User: The target is a cupin domain-containing protein from Chloroflexota, annotated as (S)-ureidoglycine aminohydrolase, possibly just one domain of it. The binder is an antibody Fv.

Target: MNASRQNITSTTVSETNLDPWPIGKENILSGDAEAYGTVLWQSKDKLLCNGVWSCTAGKFNWEYTWNETFYLTQGKMTISVNNAESTEYNAGDLVFIPNGTSTTWTIIEPVRKVFHLESETPLEF

Starting design: VH: QVQLVESGGGVVQPGRSLRLSCAASGFDFSKFQIHWVRQAPGKGLEWVALISHDGRNKYYADSVKGRFTISRDNSKNTVYLQVNTLRAEDTALYYCARFPPPFGQSAELNKDYWGQGTLVTVSS VL: QSVLTQPPSVSAAPGQMVTISCSGSSSDDDNYKDSWYQHLPGTAPKLLIYDADKRPSGIPDRFSGSKSGTSVTLGITGLQTGDEADYYCGTREFTTSIVVFGGGTKLTVL

Computed backbone of the complex, before any changes:
Amino acid sequence: MNASRQNITSTTVSETNLDPWPIGKENILSGDAEAYGTVLWQSKDKLLCNGVWSCTAGKFNWEYTWNETFYLTQGKMTISVNNAESTEYNAGDLVFIPNGTSTTWTIIEPVRKVFHLESETPLEF
Amino acid sequence: QVQLVESGGGVVQPGRSLRLSCAASGFDFSKFQIHWVRQAPGKGLEWVALISHDGRNKYYADSVKGRFTISRDNSKNTVYLQVNTLRAEDTALYYCARFPPPFGQSAELNKDYWGQGTLVTVSS
Amino acid sequence: QSVLTQPPSVSAAPGQMVTISCSGSSSDDDNYKDSWYQHLPGTAPKLLIYDADKRPSGIPDRFSGSKSGTSVTLGITGLQTGDEADYYCGTREFTTSIVVFGGGTKLTVL
Repeated sequence: MNASRQNITSTTVSETNLDPWPIGKENILSGDAEAYGTVLWQSKDKLLCNGVWSCTAGKFNWEYTWNETFYLTQGKMTISVNNAESTEYNAGDLVFIPNGTSTTWTIIEPVRKVFHLESETPLEF
Repeated sequence: QVQLVESGGGVVQPGRSLRLSCAASGFDFSKFQIHWVRQAPGKGLEWVALISHDGRNKYYADSVKGRFTISRDNSKNTVYLQVNTLRAEDTALYYCARFPPPFGQSAELNKDYWGQGTLVTVSS
Repeated sequence: QSVLTQPPSVSAAPGQMVTISCSGSSSDDDNYKDSWYQHLPGTAPKLLIYDADKRPSGIPDRFSGSKSGTSVTLGITGLQTGDEADYYCGTREFTTSIVVFGGGTKLTVL
């Protein structure tokens, strides 16, 4: 096989090898909330990226400094904006969270998602 | 405090097998990938294999694919490399290593850790 | 399969500066992270630079990294006799975590 990945990169989301992607301890409210992830691709200017992310049950805060679109492939969770009423999301849901949003995530059943991030400044992980 | 210790090397004839072990301590072993890297005498570093934190993903260098099998036992904090059908070119010092995760940062995660290596010598 | 090309050797006097280049065959591929490793005689390899230009804690700032196009460069200033070692570039593919090392560069401090 030509091992070329010149034009198209791909991964099987359910089987993607994920590394630890720690949530800052100051953001964890309860449970372990162990996050893992990887990036499939990022743009040369680092303003765009996409990949796969997973997280075990737990609750955490996340302050958005980028736009995120994600598709939940597994699990159950809720998101609350500015400590308001939570909205439940399940496998099959496509979600957009704009830059500047203050969120609280509750992972009820371990989740896996495909994500795409768009930032006005270079993304640094 | 983080420590990786390899064992199981030795002198063997071509075509034989060995099982190498990498015992880990000082970190939450079940969260991390572990890699094997080898260095043949007078040669550079060669990546050999990796296993994901939960053991679900395994990848091998082309030079060892089909002959080597990586596995892990998270209850024993140990990674294994079964090296079968050994050839003279498999003679090397074999290291296990934990590399920094490529995404997400903390000071504790931005270092690599290697063992001292275990020597495999394949000779007739 | 990527091939990483390094010069086989470089040399310079104590106190001087040296650079070591590393070029790959898979240019413009954004699916990789680049690293540099130091391998001192009789020890395990050690990460000097990750993500092309970042230093792990404990690595002196006289070690630096940069990336331009398909090439990465390790810079070492204020050379010391203890810097005599083999230096390897490496790439790590994002989703598989497969690593490829360059052939290594032997640094001699004269």

How does this design sit?

Expert: All structures here are modelled, and every gain, loss or tie in binding comes from computation rather than measurement. Numbering runs sequentially along each chain, not by an antibody scheme.

The Fv covers a target loop around N17, D19 and P20 and a strand running from Y36 to L40. Heavy-chain Q33 hydrogen-bonds to target N17 and D19, and light-chain R92 forms a salt bridge with that aspartate. Heavy-chain P101 and P102 lie against the loop, while heavy-chain F103 nestles among target W21, T38, V39 and F125. Light-chain CDR3 reaches both loop and strand.

User: What happens in the first trial, with heavy-chain S52K and P101D?

Expert: S52 grazes target N17, and P101 rests on target P20. The pair is predicted to bind far worse, and no reliable pose emerges. Aspartate may sacrifice a nonpolar contact while bringing negative charge near target D19, and lysine may be too long for its spot, but their effects cannot be separated.

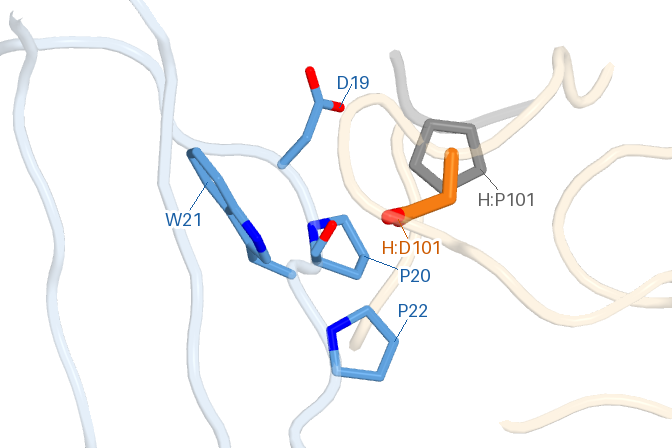
Heavy-chain P101D laid onto the earlier pose near target D19, P20, W21 and P22, with the old side chain gray, the new one orange and target residues blue. Dashes in these pictures mark polar contacts in a single prediction; the description keeps to bonds found in a majority of the models.

User: What about heavy-chain Q33N with light-chain T95P?

Expert: Q33 hydrogen-bonds to target N17 and D19, and T95 leans on target L40. This variant ranks better and becomes the working design. The shorter N33 bonds to target D19 and the backbone of L18. P95 sits against target T38 and L40 and takes over the backbone hydrogen bond to T38 from light-chain F94. Proline may brace the loop against the strand, though either mutation could supply the benefit.

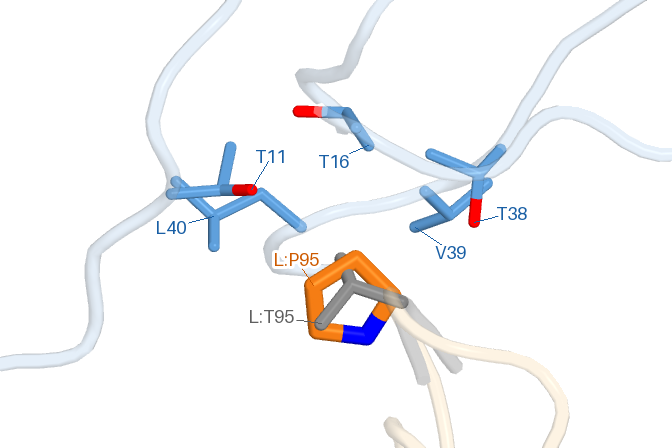
Light-chain T95P with target T11, T16, T38, V39 and L40.

User: And light-chain F94L alone?

Expert: F94 now only brushes target D19, T38 and V39. Leucine brings a predicted gain and is kept. It too makes only light contact, with target T38 and V39, while light-chain K33 gains a hydrogen bond to the backbone of target F125. Perhaps a smaller hydrophobic side chain lets its neighbors settle where the ring contributes little.

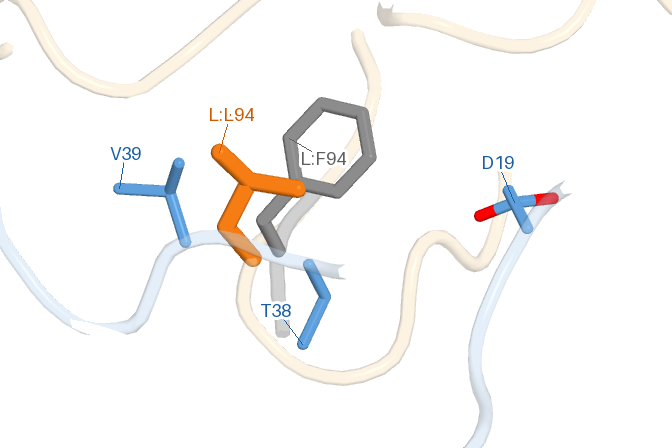
Light-chain F94L with target D19, T38 and V39.

User: How do heavy-chain H53D and light-chain P95M fare?

Expert: H53 lies against target Y36, and P95 holds target T38 and L40. The predicted loss is large. The binder repositions, D53 leaves target Y36, and M95 touches target T11 and L40 without the backbone bond to T38. Removing both rings plausibly loosens the grip on the strand.

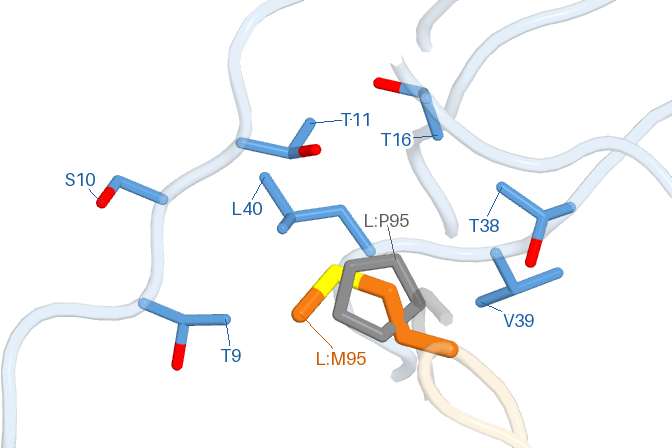
Light-chain P95M with target T9, S10, T11, T16, T38, V39 and L40.

User: What of heavy-chain L50S, N57S and G104Q?

Expert: L50 skims target N17, N57 contacts it and bonds to the backbone of target E15, and G104 lies lightly by target W21, P22 and F125. The combination is computed to be strongly unfavorable. S57 bonds to the backbones of target E15 and N17, but S50 and Q104 find no lasting partner, and light-chain T96 and S97 lose hydrogen bonds. One new bond apparently cannot offset disturbance elsewhere.

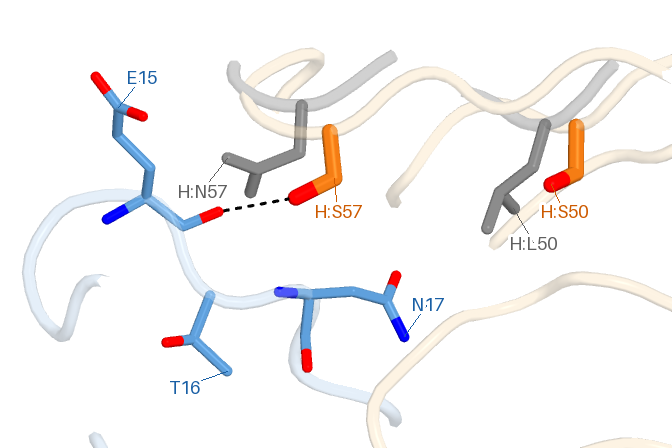
Heavy-chain N57S and L50S with target E15, T16 and N17.

User: Does light-chain D29E matter?

Expert: D29 has only a glancing contact with target R5. Predicted binding is essentially unchanged, so the working design keeps aspartate. E29 makes no persistent contact, and light-chain K33 loses its bond to target F125. Lengthening an acid at the rim seems to offer nothing.

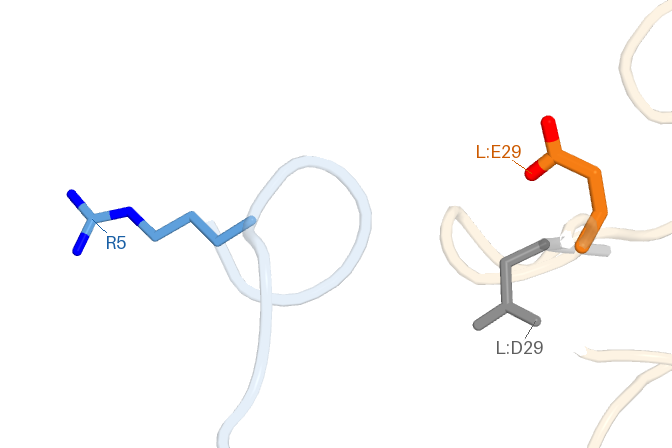
Light-chain D29E with target R5.

User: What about heavy-chain N110K plus light-chain S97A?

Expert: N110 has no regular contact with the target, while S97 hydrogen-bonds to target D19. The pair is predicted to bind better, and both carry forward. K110 also stays clear of the target, and A97 merely grazes D19, so the contacts do not explain the gain. Lysine might complement this acidic target at a distance, but that is conjecture.

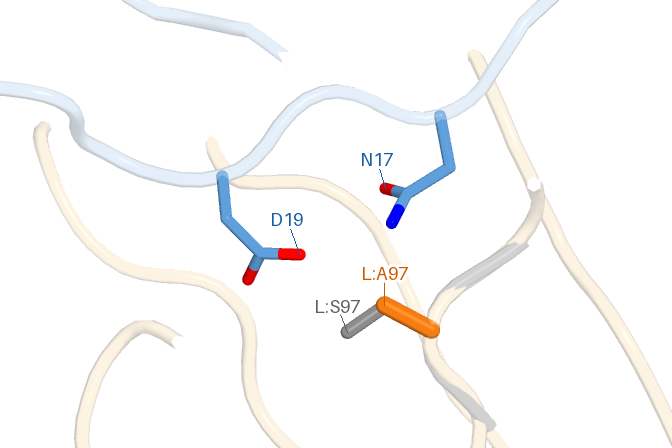
Light-chain S97A with target N17 and D19.

User: And heavy-chain S52G?

Expert: S52 sits at the edge of target N17. The variant ranks about level and is not adopted. Glycine remains marginally in touch, while heavy-chain N33 loses a hydrogen bond to target N17. The serine hydroxyl appears dispensable.

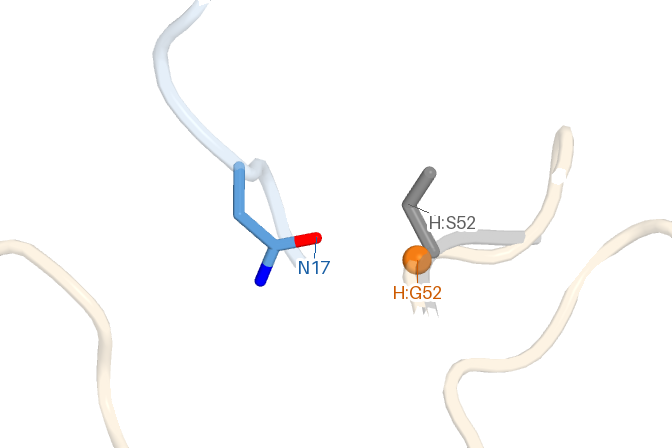
Heavy-chain S52G with target N17.

User: What comes of heavy-chain N33F with light-chain S26E and D28G?

Expert: N33 hydrogen-bonds to target N17, D19 and the L18 backbone. S26 rests against target R5, which D28 brushes. This set is computed to be unfavorable. F33 spreads over target N17 through P20 but cannot make those bonds, E26 loses target R5, and G28 just reaches target K44. Covering polar groups without satisfying them is a likely cost, although the light-chain mutations may contribute.

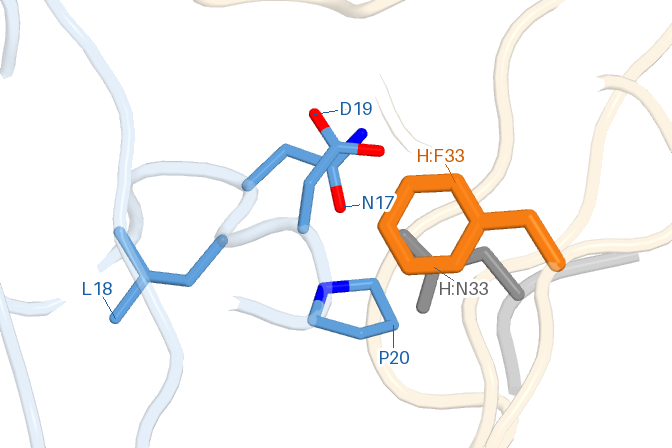
Heavy-chain N33F with target N17, L18, D19 and P20.

User: Suppose heavy-chain S52G comes with heavy-chain N57Q and light-chain S27G?

Expert: S52 grazes target N17, N57 contacts it and bonds to the target E15 backbone, and S27 skims target R5, Q6 and K44. The prediction is a tie, leaving the working design as it is. Q57 trades its hydrogen bond for contact along target E15, T16 and N17, possibly an even exchange. G52 stays beside target N17, and G27 faintly touches target N2 and A3.

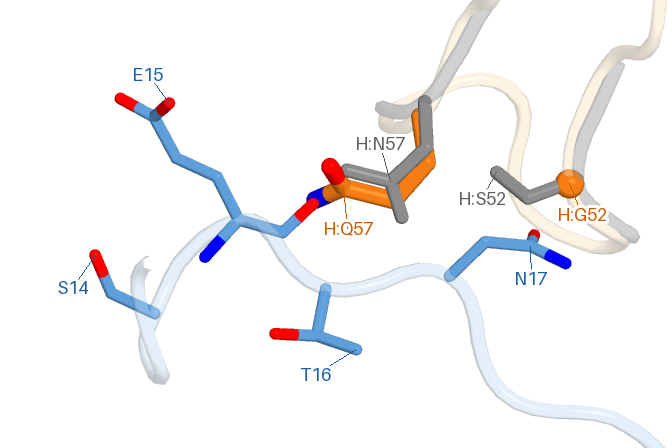
Heavy-chain N57Q and S52G with target S14, E15, T16 and N17.

User: How about heavy-chain F32I and G104V with light-chain P95V?

Expert: F32 rests on target P20, and G104 just meets target W21 and F125. P95 contacts target T11 and L40 and bonds to T38 through the backbone. The variant ranks far worse. The Fv sits differently: I32 loses the target, V104 presses on target P22, and V95 keeps its nonpolar contacts while the T38 bond passes to light-chain L94. Branched side chains replacing glycine and proline may reshape both CDR3 loops.

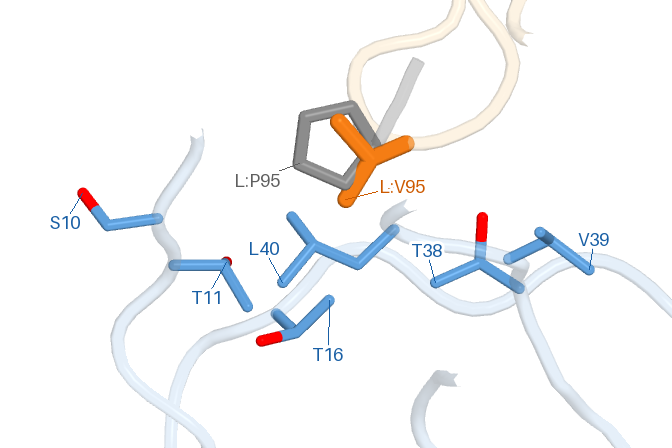
Light-chain P95V with target S10, T11, T16, T38, V39 and L40.

User: What do heavy-chain G104A and light-chain D30G do?

Expert: G104 borders target W21 and F125, and D30 lies loosely by target K44 and K46. Together they give a predicted loss. A104 brushes target P20 and P22 instead, and G30 is out of contact. Either the added methyl or the missing charge near those lysines could be responsible.

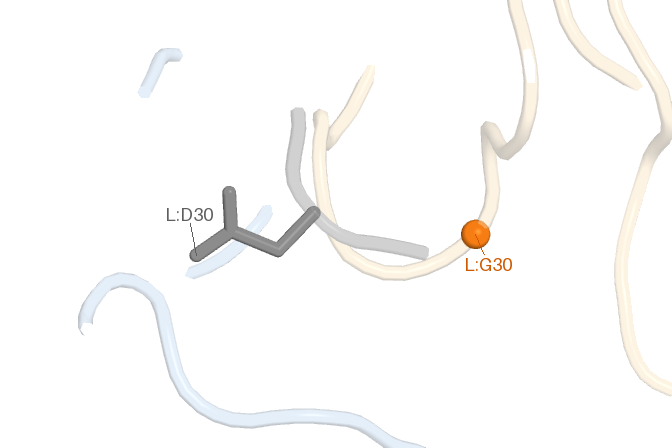
Light-chain D30G, with the old binder laid onto the new pose and no target residue near enough to draw.

User: And heavy-chain G104A paired with light-chain S27G?

Expert: The starting contacts are again faint, G104 with target W21 and F125, and S27 with target R5, Q6 and K44. This pair is predicted to bind worse. A104 again sits by target P20 and P22, G27 makes no stable contact, and heavy-chain F32 loses target P20. Since S27G was part of a neutral variant, suspicion falls on alanine. The loop may need a backbone shape that glycine adopts most easily.

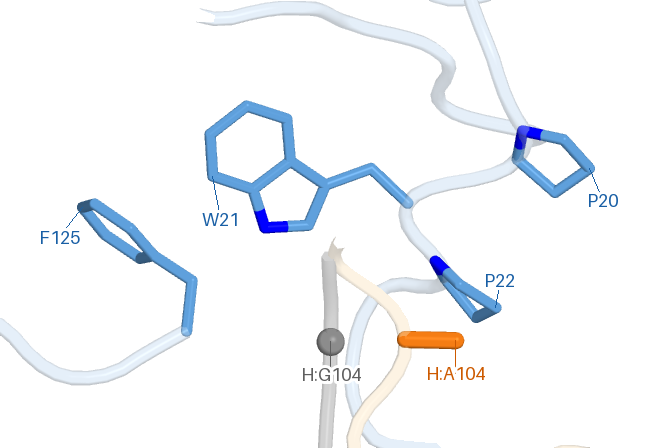
Heavy-chain G104A with target P20, W21, P22 and F125.

User: What about heavy-chain S52D, N57Q and Y59I?

Expert: All sit by target N17. S52 grazes it, N57 contacts it while bonding to the target E15 backbone, and Y59 lies against it and bonds to its backbone. The trio is computed to be favorable and joins the working design. Q57 lies along target E15 and N17, while D52 and I59 touch N17 only lightly. Those backbone bonds disappear, so the contacts offer no clear explanation. N57Q appeared earlier in a tie, hinting that D52, I59 or the combination matters.

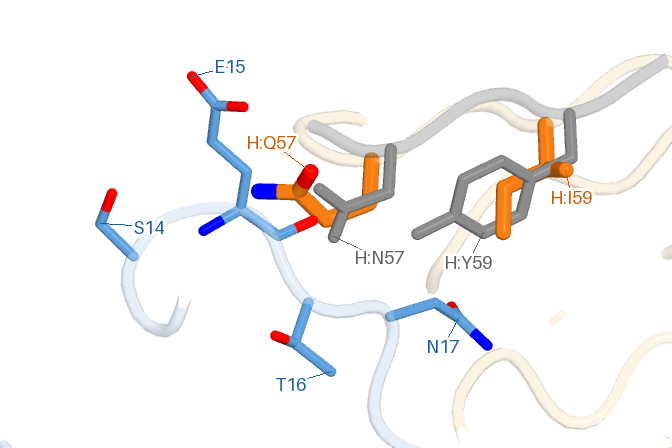
Heavy-chain N57Q and Y59I with target S14, E15, T16 and N17.

User: How do heavy-chain F32M and P101F turn out?

Expert: F32 now only skims target P20, while P101 sits firmly against it. A large predicted loss follows. M32 has no lasting contact, and although F101 still meets target P20, heavy-chain N33 and L50 lose their hold on target N17. Both variants replacing P101 fare badly, suggesting that proline shapes the loop as well as supplying contact, though neither tests it alone.

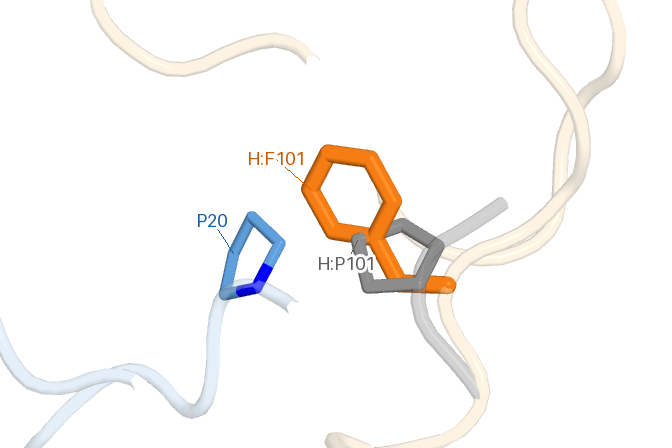
Heavy-chain P101F with target P20.

User: What about tyrosines, heavy-chain G104Y and light-chain S27Y?

Expert: G104 lightly borders target W21 and F125, and S27 currently has no consistent contact. The variant ranks worse. Y104 only brushes target P22 and F125, and Y27 finds no partner. The rings add little interface, and giving up glycine probably costs more than they return.

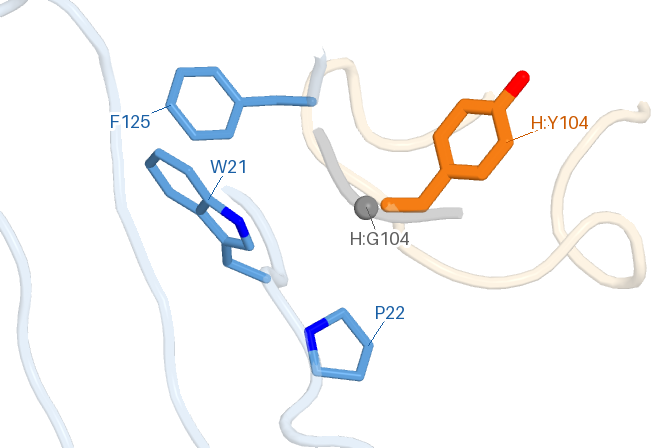
Heavy-chain G104Y with target W21, P22 and F125.

User: And heavy-chain N33Y with H53W?

Expert: N33 bonds to target N17, D19 and the L18 backbone, and H53 rests on target Y36. The pair is computed to be unfavorable. Y33 retains the bond to target D19, while W53 bonds to the target L18 backbone and contacts P20 and Y36. However, the binder moves, and heavy-chain K31, L50 and Q57 lose contact with target E34, N17 and E15, respectively. The bulkier rings seem to gain contacts at their neighbors' expense.

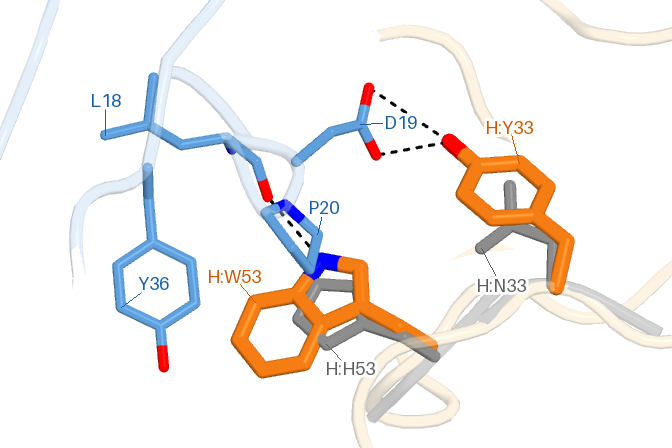
Heavy-chain H53W and N33Y with target L18, D19, P20 and Y36, the old binder laid onto the new pose.

User: Which design is best overall, and what does this target want?

Expert: The best carries heavy-chain Q33N, S52D, N57Q, Y59I and N110K, with light-chain F94L, T95P and S97A. It is predicted to bind far better than the start, with a confidently modelled interface.

Final design: VH: QVQLVESGGGVVQPGRSLRLSCAASGFDFSKFNIHWVRQAPGKGLEWVALIDHDGRQKIYADSVKGRFTISRDNSKNTVYLQVNTLRAEDTALYYCARFPPPFGQSAELKKDYWGQGTLVTVSS VL: QSVLTQPPSVSAAPGQMVTISCSGSSSDDDNYKDSWYQHLPGTAPKLLIYDADKRPSGIPDRFSGSKSGTSVTLGITGLQTGDEADYYCGTRELPTAIVVFGGGTKLTVL

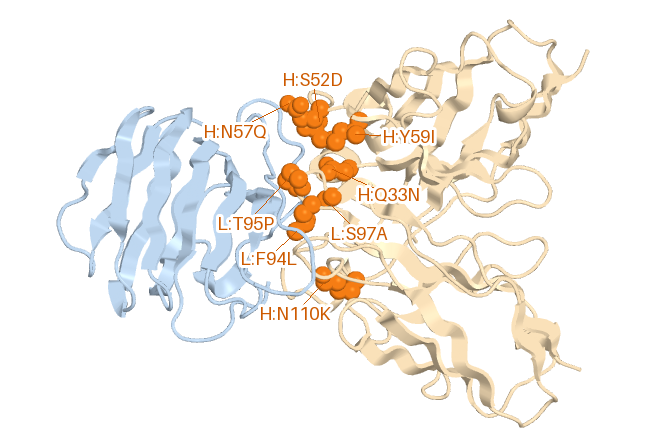
The final complex, with the target pale blue, the binder pale orange and side chains differing from the start as orange spheres.

The predictions favor compact polar partners for target N17, L18 and D19: asparagine at heavy-chain 33, supported by the light-chain R92 salt bridge and the light-chain T96 backbone. They favor nonpolar contact along the strand, with leucine at light-chain 94 by target V39 and proline at light-chain 95 by T38 and L40.

In the heavy chain, the favored design retains P101 and P102 against the target loop, F103 among target W21, T38, V39 and F125, H53 on target Y36, and K31 paired with target E34. Of these, only P101 and H53 are ever varied. Heavy-chain 52 accepts glycine, serine or aspartate, and 57 accepts glutamine, while light-chain CDR1 mutations yield no predicted gain.

The predictions discourage any side chain at heavy-chain 104, aromatics at heavy-chain 33, and replacing heavy-chain F32, H53 or P101 or light-chain P95, though each warning rests on combined mutations. Overall, they favor preserving loop shape and a close fit over adding bulk or simply adding hydrogen bonds.